Fitting a Helical Minibinder to a DUF985 Domain-Containing Protein

How can a small helical binder grip a surface where aromatic rings and prolines lie among acidic side chains and exposed backbone? Greasy groups need cover from water, while polar groups need partners if they are buried. This site on a DUF985 domain-containing protein poses both demands to a 63-residue minibinder.

Target sequence: MTGLDRLIDHYALQPHPEGGWFAETYRADTTVDTPNGPRAASTAILFLLASGNVSHLHRIASDEIWHFYEGGPLLIHELRDGDVHITRLSPDHPQHVVPAGTWFGARPAPGADYALVGCTVAPGFDFADFELAEKGPLLADAGWSRAAQDVIKTMCAS

Starting binder: MSESEILEEKANEGLKRAIRALMKEYKVPPELVEEIERILAGDPTSDEFFRILRMLQDWLRSQ

The two are predicted to dock like this:
Amino acid sequence: MTGLDRLIDHYALQPHPEGGWFAETYRADTTVDTPNGPRAASTAILFLLASGNVSHLHRIASDEIWHFYEGGPLLIHELRDGDVHITRLSPDHPQHVVPAGTWFGARPAPGADYALVGCTVAPGFDFADFELAEKGPLLADAGWSRAAQDVIKTMCAS
Amino acid sequence: MSESEILEEKANEGLKRAIRALMKEYKVPPELVEEIERILAGDPTSDEFFRILRMLQDWLRSQ
Repeated sequence: MTGLDRLIDHYALQPHPEGGWFAETYRADTTVDTPNGPRAASTAILFLLASGNVSHLHRIASDEIWHFYEGGPLLIHELRDGDVHITRLSPDHPQHVVPAGTWFGARPAPGADYALVGCTVAPGFDFADFELAEKGPLLADAGWSRAAQDVIKTMCAS
Repeated sequence: MSESEILEEKANEGLKRAIRALMKEYKVPPELVEEIERILAGDPTSDEFFRILRMLQDWLRSQ
């Protein structure tokens, strides 16, 4: 059993459709109204990205807060204003908010074996709000920087 | 079988379970369930899993 297998078993993680492994640890009983219908007030997951795993570019209709727990640094890539902005999540910078509607993805920094993080979504996560980016449609927008184009080409699921 | 191959099979089986759970939760119509199950039976590639997710998203958005 690998160290990765031990973490997956210990936290009862399941594969996530965007990439990596996760478990939902909290879903609020209180609901709030949103333009897309009612949602839990908040949800939280544990999220594990091993070396070579990619949280592929996606967006949701809520803010998503990332919390660093253990492992190596994690690089969060956000597409904004025709460019890519990279946040290094680590013990020295343990928290970052990705605003609703932002195309973003993540991967462990080069040399990191894994990253274990928490993700809090408020209003809570619903698959109906989740969208994986497609490389072709995204690249069809004019005005992406070279760096942003490279992220689109390498971090989209399809 | 290597450790890498074991983990890949675990991920593949987990993704199939997740897709089936989504189809049940959102009460996906039988015709779409049948189409998706044919792909799942064929030992899907990563690209095929992502195609299934888009099929579900497209259907949800048409509701």

All structures and effects on binding described here come from computer prediction, not from laboratory measurement. The binder meets the target with its first and third helices. Every replacement is in the binder, and each mutant is built from and compared with the incumbent, the best design so far.

What happens with p.Leu15Met and p.Gln57Trp? Leu15 rests on target Pro15, while Gln57 touches target Phe127 and hydrogen-bonds to the Phe130 backbone.

Prediction: The pair is computed to be strongly unfavorable, and no reliable complex emerges. Tryptophan may be too bulky to take over glutamine's backbone bond, but either replacement could be responsible.

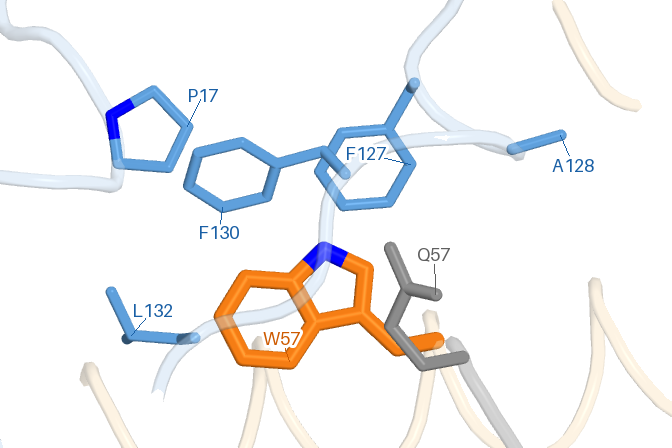
Binder p.Gln57Trp near target Phe127 and Phe130, with the old side chain gray, the new one orange and target residues blue. Each close-up shows one of several predicted models, with close polar atoms joined by dashes; only those that persist from model to model count as bonds in the text.

How do p.Leu22Thr and p.Arg54Lys fare? Leu22 lies against target Phe127, and Arg54 forms a salt bridge with target Glu134 and a hydrogen bond with Ser158.

Prediction: Predicted binding is greatly reduced, and the binder's placement becomes uncertain. Lysine keeps the positive charge, so suspicion falls on threonine's hydroxyl beside a hydrophobic ring.

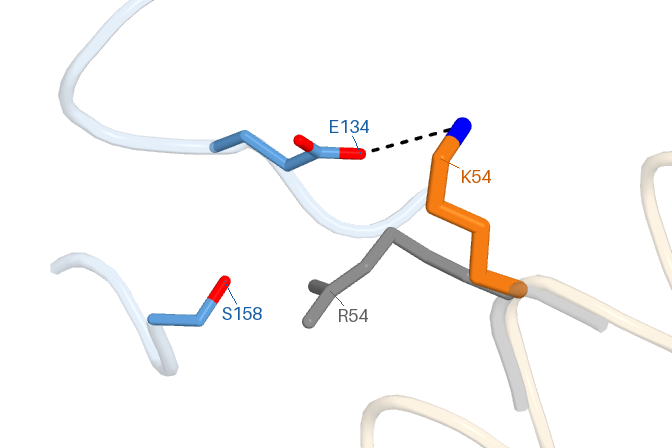
Binder p.Arg54Lys with target Glu134 and Ser158.

What follows from p.Phe50His with p.Arg61Lys? Phe50 covers target Leu132 and Ala157, and Arg61 hydrogen-bonds to the target's Phe130 backbone.

Prediction: Predicted binding is essentially unchanged, and the incumbent stays. His50 keeps only target Ala157, Lys61 finds no lasting partner, and binder Arg54 releases target Ser158. The lost contacts seem to contribute little.

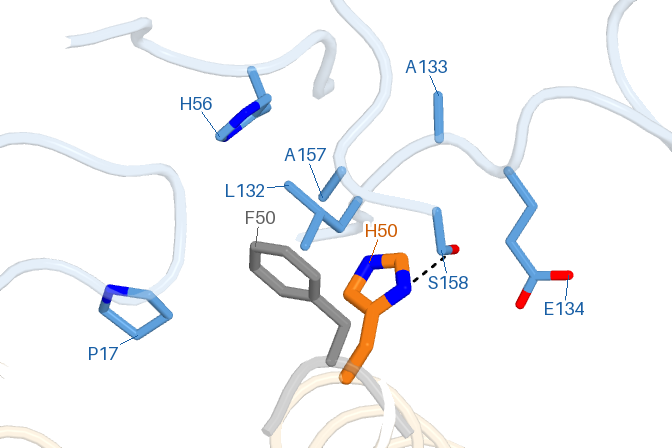
Binder p.Phe50His near target Leu132 and Ala157.

And if p.Phe50His comes with p.Leu15Phe and p.Gln57Tyr? The original residues touch, respectively, target Leu132 and Ala157, target Pro15, and target Phe127 and the Phe130 backbone.

Prediction: This mutant underperforms badly in silico, with no trustworthy binding mode. Since His50 was tolerated in the previous mutant, the large rings at binder positions 15 and 57 are the likelier trouble.

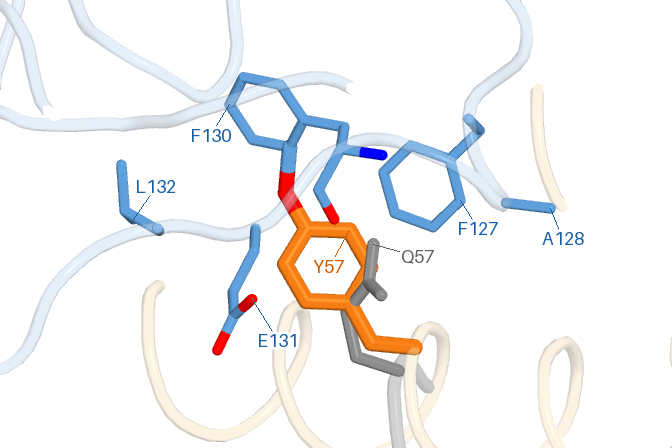
Binder p.Gln57Tyr near target Phe127 and Phe130.

What does p.Phe50Met do alone, exchanging the ring against target Leu132 and Ala157 for a flexible chain?

Prediction: It is predicted to diminish binding. Met50 reaches the same two residues, so the contacts do not explain the loss. A flat, rigid ring, which histidine also supplies, may suit this spot better.

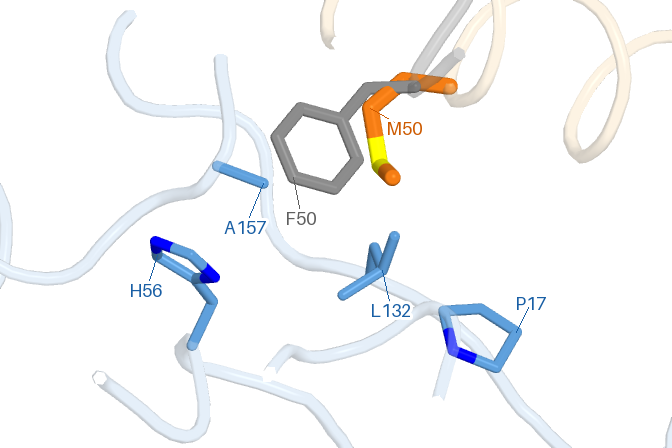
Binder p.Phe50Met with target Leu132 and Ala157.

What about combining p.Leu15Met and p.Leu22Thr, at the leucines touching target Pro15 and Phe127?

Prediction: The combination is computed to be highly unfavorable and yields no dependable pose. Both replacements have appeared in other poor mutants, never alone, so their shares cannot be separated. Giving up two branched hydrophobic side chains may loosen the first helix's grip.

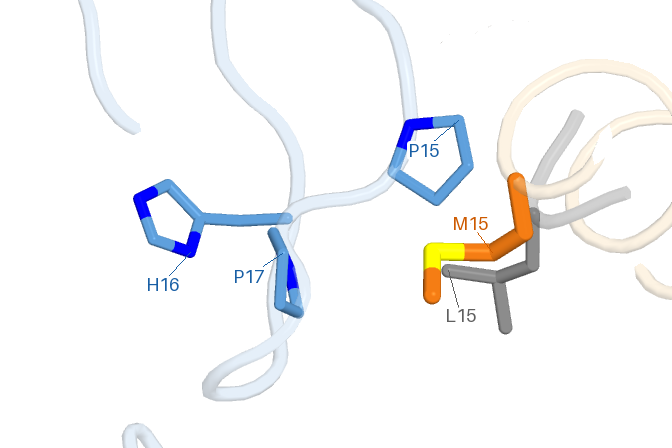
Binder p.Leu15Met beside target Pro15, His16 and Pro17.

How does the site respond to p.Tyr26Asp? Tyr26 hydrogen-bonds to target Asp126 and leans against Phe127.

Prediction: Predicted binding drops sharply, and the model cannot settle on a complex. Aspartate removes the ring and the hydrogen-bond donor, and probably puts a negative charge near the target's own Asp126.

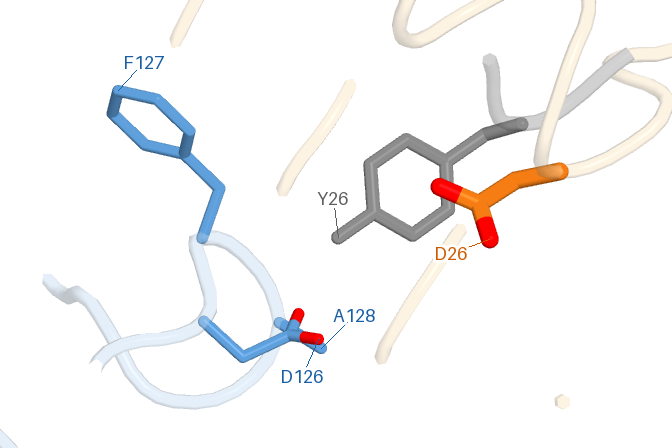
Binder p.Tyr26Asp near target Asp126 and Phe127.

Where do p.Leu22Phe, p.Arg54Ile and p.Leu56Phe lead? Both leucines contact target Phe127, while Arg54 engages target Glu134 and Ser158.

Prediction: The mutant falls far below the incumbent in silico, without a credible docking arrangement. Two added rings could crowd target Phe127, although the change at binder position 54 cannot be excluded.

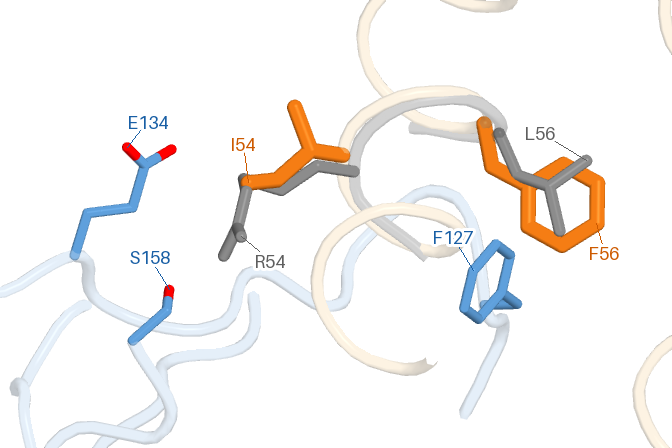
Binder p.Arg54Ile and p.Leu56Phe, laid onto the earlier design's pose, with target Phe127, Glu134 and Ser158.

What comes of p.Lys10Glu, p.Tyr26Arg and p.Arg61Lys? Lys10 pairs with target Asp9 and touches Trp21, Tyr26 meets target Asp126 and Phe127, and Arg61 bonds to the target's Phe130 backbone.

Prediction: Together they are predicted to diminish binding severely, leaving the pose unresolved. Glu10 may repel target Asp9, and Arg26, although opposite in charge to target Asp126, may not replace tyrosine's ring.

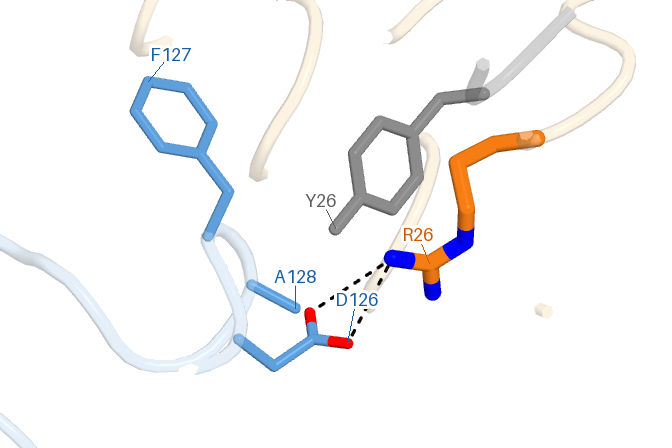
Binder p.Tyr26Arg near target Asp126 and Phe127.

What is the effect of p.Ala18Tyr, at an alanine with no consistent target contact?

Prediction: Predicted binding is greatly improved, and this mutant becomes the incumbent. Tyr18 lies against target Pro17 and Phe22, probably filling space that a methyl group left open. Aromatic faces pair well with proline rings. Binder Arg54 and Arg61 lose their hydrogen bonds to target Ser158 and the Phe130 backbone, a cost that appears to be outweighed.

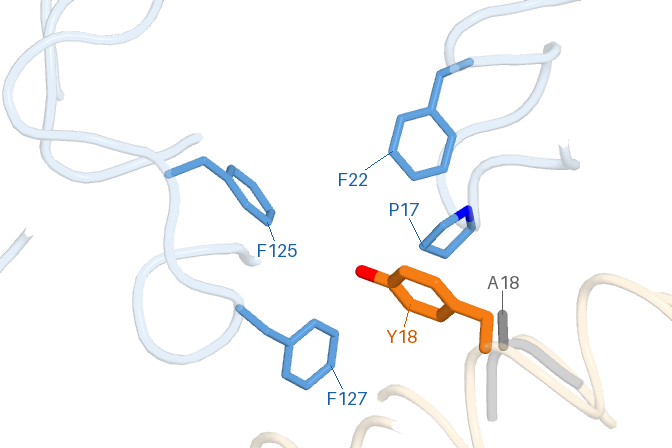
Binder p.Ala18Tyr with target Pro17, Phe22, Phe125 and Phe127.

How does p.Tyr18His compare, placing a different ring where tyrosine meets target Pro17 and Phe22?

Prediction: Histidine underperforms in silico, so tyrosine stays. His18 touches both partners, and binder Leu53 even regains contact with target Leu132. The smaller, more polar ring presumably covers this hydrophobic patch less well.

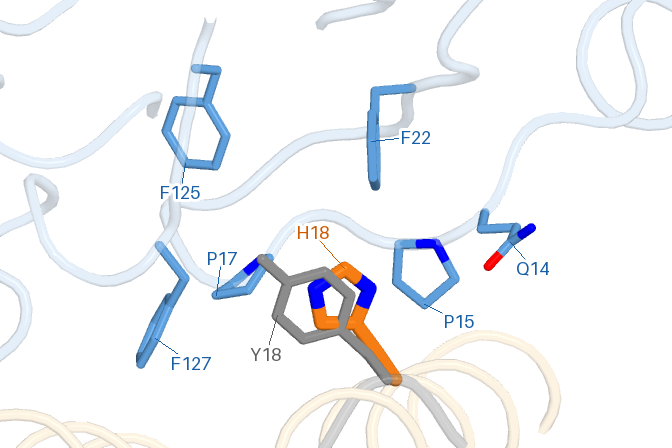
Binder p.Tyr18His with target Pro17 and Phe22.

What do p.Ala11Ile and p.Leu53Ile bring? Ala11 touches target Trp21, and Leu53 sits against target Pro17 and Phe127.

Prediction: The pair is computed to be favorable and is carried forward. Ile11 reaches target Pro15 as well as Trp21, Ile53 keeps leucine's partners, and binder Leu15 adds target His16 and Pro17. Binder Glu3 leaves target Thr2, and binder Lys10 leaves target Asp9. Fuller hydrophobic packing is a plausible cause, though neither isoleucine is tested alone.

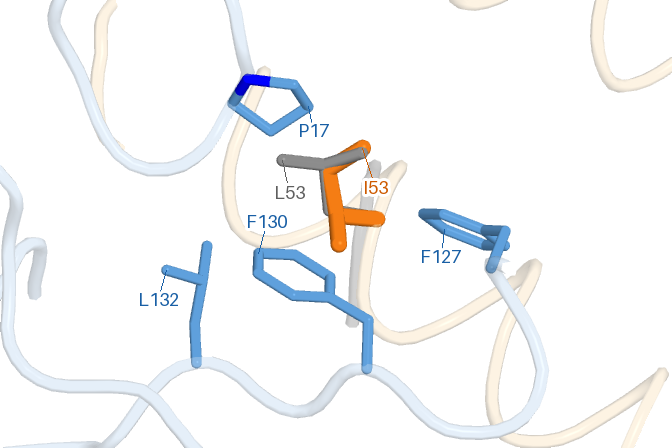
Binder p.Leu53Ile among target Pro17, Phe127, Phe130 and Leu132.

Does p.Lys10Arg matter, given that Lys10 now forms a salt bridge with target Asp5?

Prediction: It is computed to be about neutral and is not adopted. Arg10 bridges target Asp5 and Asp9 and lies along Ile8 and Trp21. These additions bring no evident gain, perhaps because exposed salt bridges compete with water.

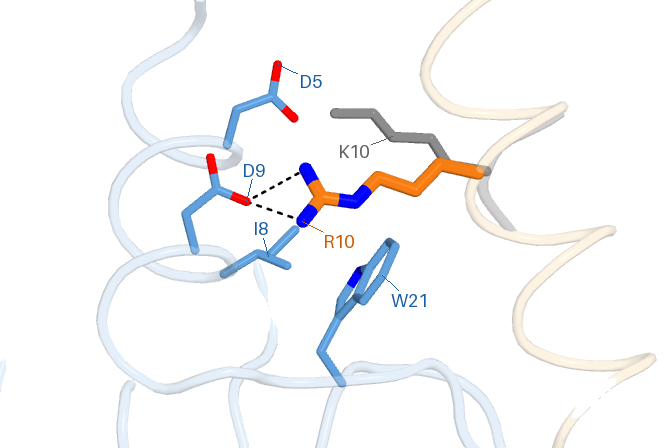
Binder p.Lys10Arg with target Asp5, Ile8, Asp9 and Trp21.

What happens with p.Tyr26Asn and p.Arg61Met? In this incumbent, Tyr26 hydrogen-bonds to target Asp126 and the Phe127 backbone while touching the Phe127 side chain, and Arg61 again bonds to the target's Phe130 backbone.

Prediction: Predicted binding is much reduced, with no convincing complex. Asparagine can donate hydrogen bonds but lacks tyrosine's reach and ring. That fits the other mutants lacking Tyr26, although Met61 may contribute.

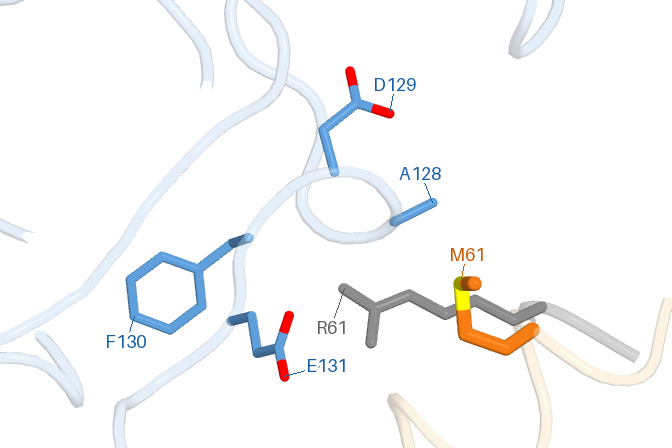
Binder p.Arg61Met, laid onto the earlier design's pose, near target Phe130 and Glu131.

How do p.Leu7Met, p.Lys10Arg and p.Leu22Val act together? Leu7 touches target Trp21, Lys10 pairs with target Asp5, and Leu22 meets target Phe127.

Prediction: This mutant outperforms the incumbent in silico and succeeds it. Met7 and Val22 keep their predecessors' partners, Arg10 contacts target Ile8 and Trp21 and pairs with Asp9, and binder Arg17 regains a hydrogen bond to target Gln14. Arg10 alone was neutral, so the gain probably involves the other replacements. Valine resembles threonine in shape, which suggests that position 22 accepts a small side chain if it is nonpolar.

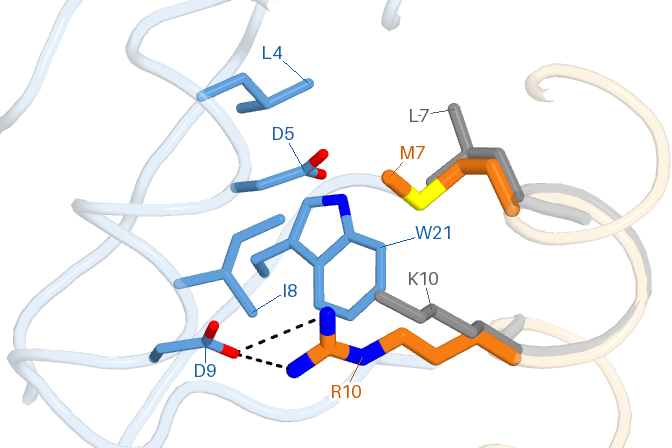
Binder p.Lys10Arg and p.Leu7Met near target Ile8, Asp9 and Trp21.

What does p.Arg54Leu change, now that Arg54 hydrogen-bonds to the target's Leu132 backbone?

Prediction: Predicted binding stays about level, and arginine is retained. Leu54 gives up the bond and rests against target Glu134. A positive charge seems dispensable here, which hints that the earlier mutants altered at this position suffered from their other replacements.

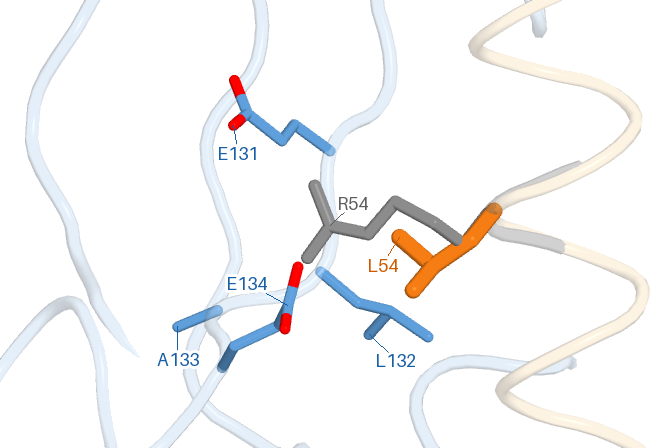
Binder p.Arg54Leu beside target Leu132 and Glu134.

What results from p.Arg17Ser with p.Tyr18Asn? Arg17 hydrogen-bonds to target Gln14, and Tyr18 now nestles among target His16, Pro17, Phe22 and Phe127.

Prediction: The pair is predicted to diminish binding substantially. Ser17 has no stable partner, and Asn18 only hydrogen-bonds to the target's Pro15 backbone. Binder Leu15 loses target His16, while binder Arg54 picks up target Glu134. The missing ring probably matters most, in line with the alanine and histidine results, though the serine's effect is not isolated.

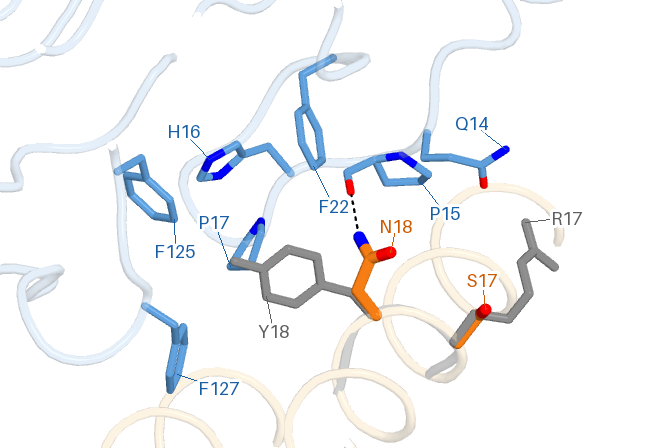
Binder p.Tyr18Asn and p.Arg17Ser near target Gln14, Pro15, Pro17 and Phe22.

How do p.Glu3Ala, p.Gln57Ser and p.Arg61Lys fare? Glu3 only grazes target Met1, Gln57 lies against target Phe127 and Phe130 and bonds to the latter's backbone, and Arg61 pairs with target Glu131.

Prediction: The set is computed to be very unfavorable, and the binder has no well-defined position. Glu3 is peripheral and Lys61 was tolerated earlier, so the likeliest cause is a serine too short to do glutamine's work.

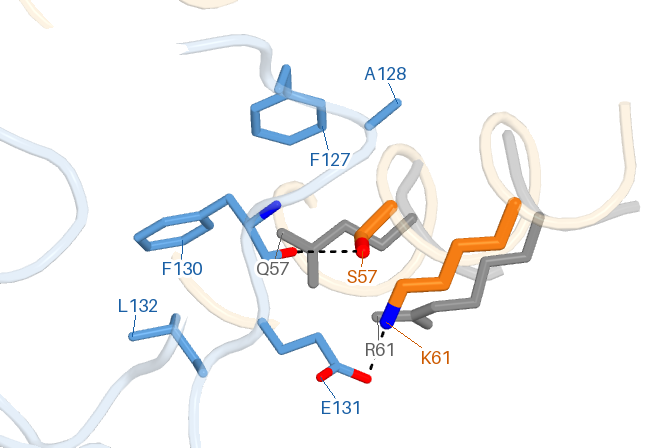
Binder p.Gln57Ser and p.Arg61Lys near target Phe127, Phe130 and Glu131.

The best design overall carries p.Leu7Met, p.Lys10Arg, p.Ala11Ile, p.Ala18Tyr, p.Leu22Val and p.Leu53Ile. It far outperforms the starting binder in silico, and its interface is modelled with confidence.

Final binder: MSESEIMEERINEGLKRYIRAVMKEYKVPPELVEEIERILAGDPTSDEFFRIIRMLQDWLRSQ

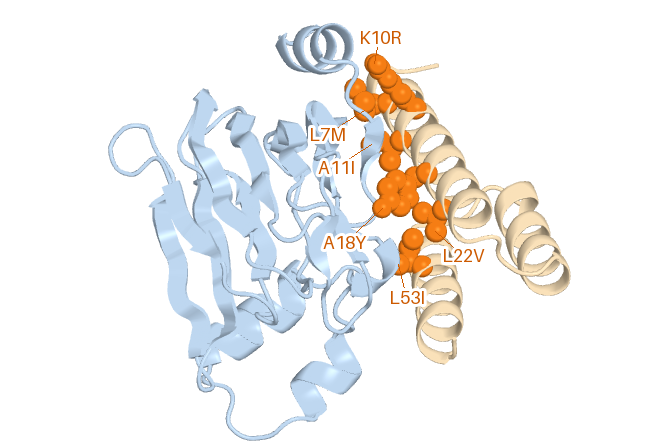
The final complex, with the target pale blue, the binder pale orange and side chains that differ from the start as orange spheres.

What, then, does this target want? The predictions favor a hydrophobic collar around target Phe127, formed by binder Val22, Ile53, Leu56 and Leu60, together with two tyrosines. Binder Tyr18 covers the patch at target Pro17 and Phe22, and binder Tyr26 combines ring contact with hydrogen bonds to target Asp126 and the Phe127 backbone. They also favor Gln57 for reaching the target's Phe130 backbone, a ring at binder position 50 beside target Leu132, and nonpolar side chains at binder positions 7, 11 and 15 along target Trp21 and Pro15.

At the rim, either lysine or arginine suits binder position 10, facing the target's aspartates, while positions 54 and 61 seem more forgiving. The predictions argue against small or polar substitutes for either tyrosine and against methionine at position 50. Less certainly, because these changes came only in combinations, they discourage a negative charge at position 10, a hydroxyl at 22, added rings at 15, 22 or 56, and replacing Leu15 with methionine or Gln57 with anything much larger or smaller.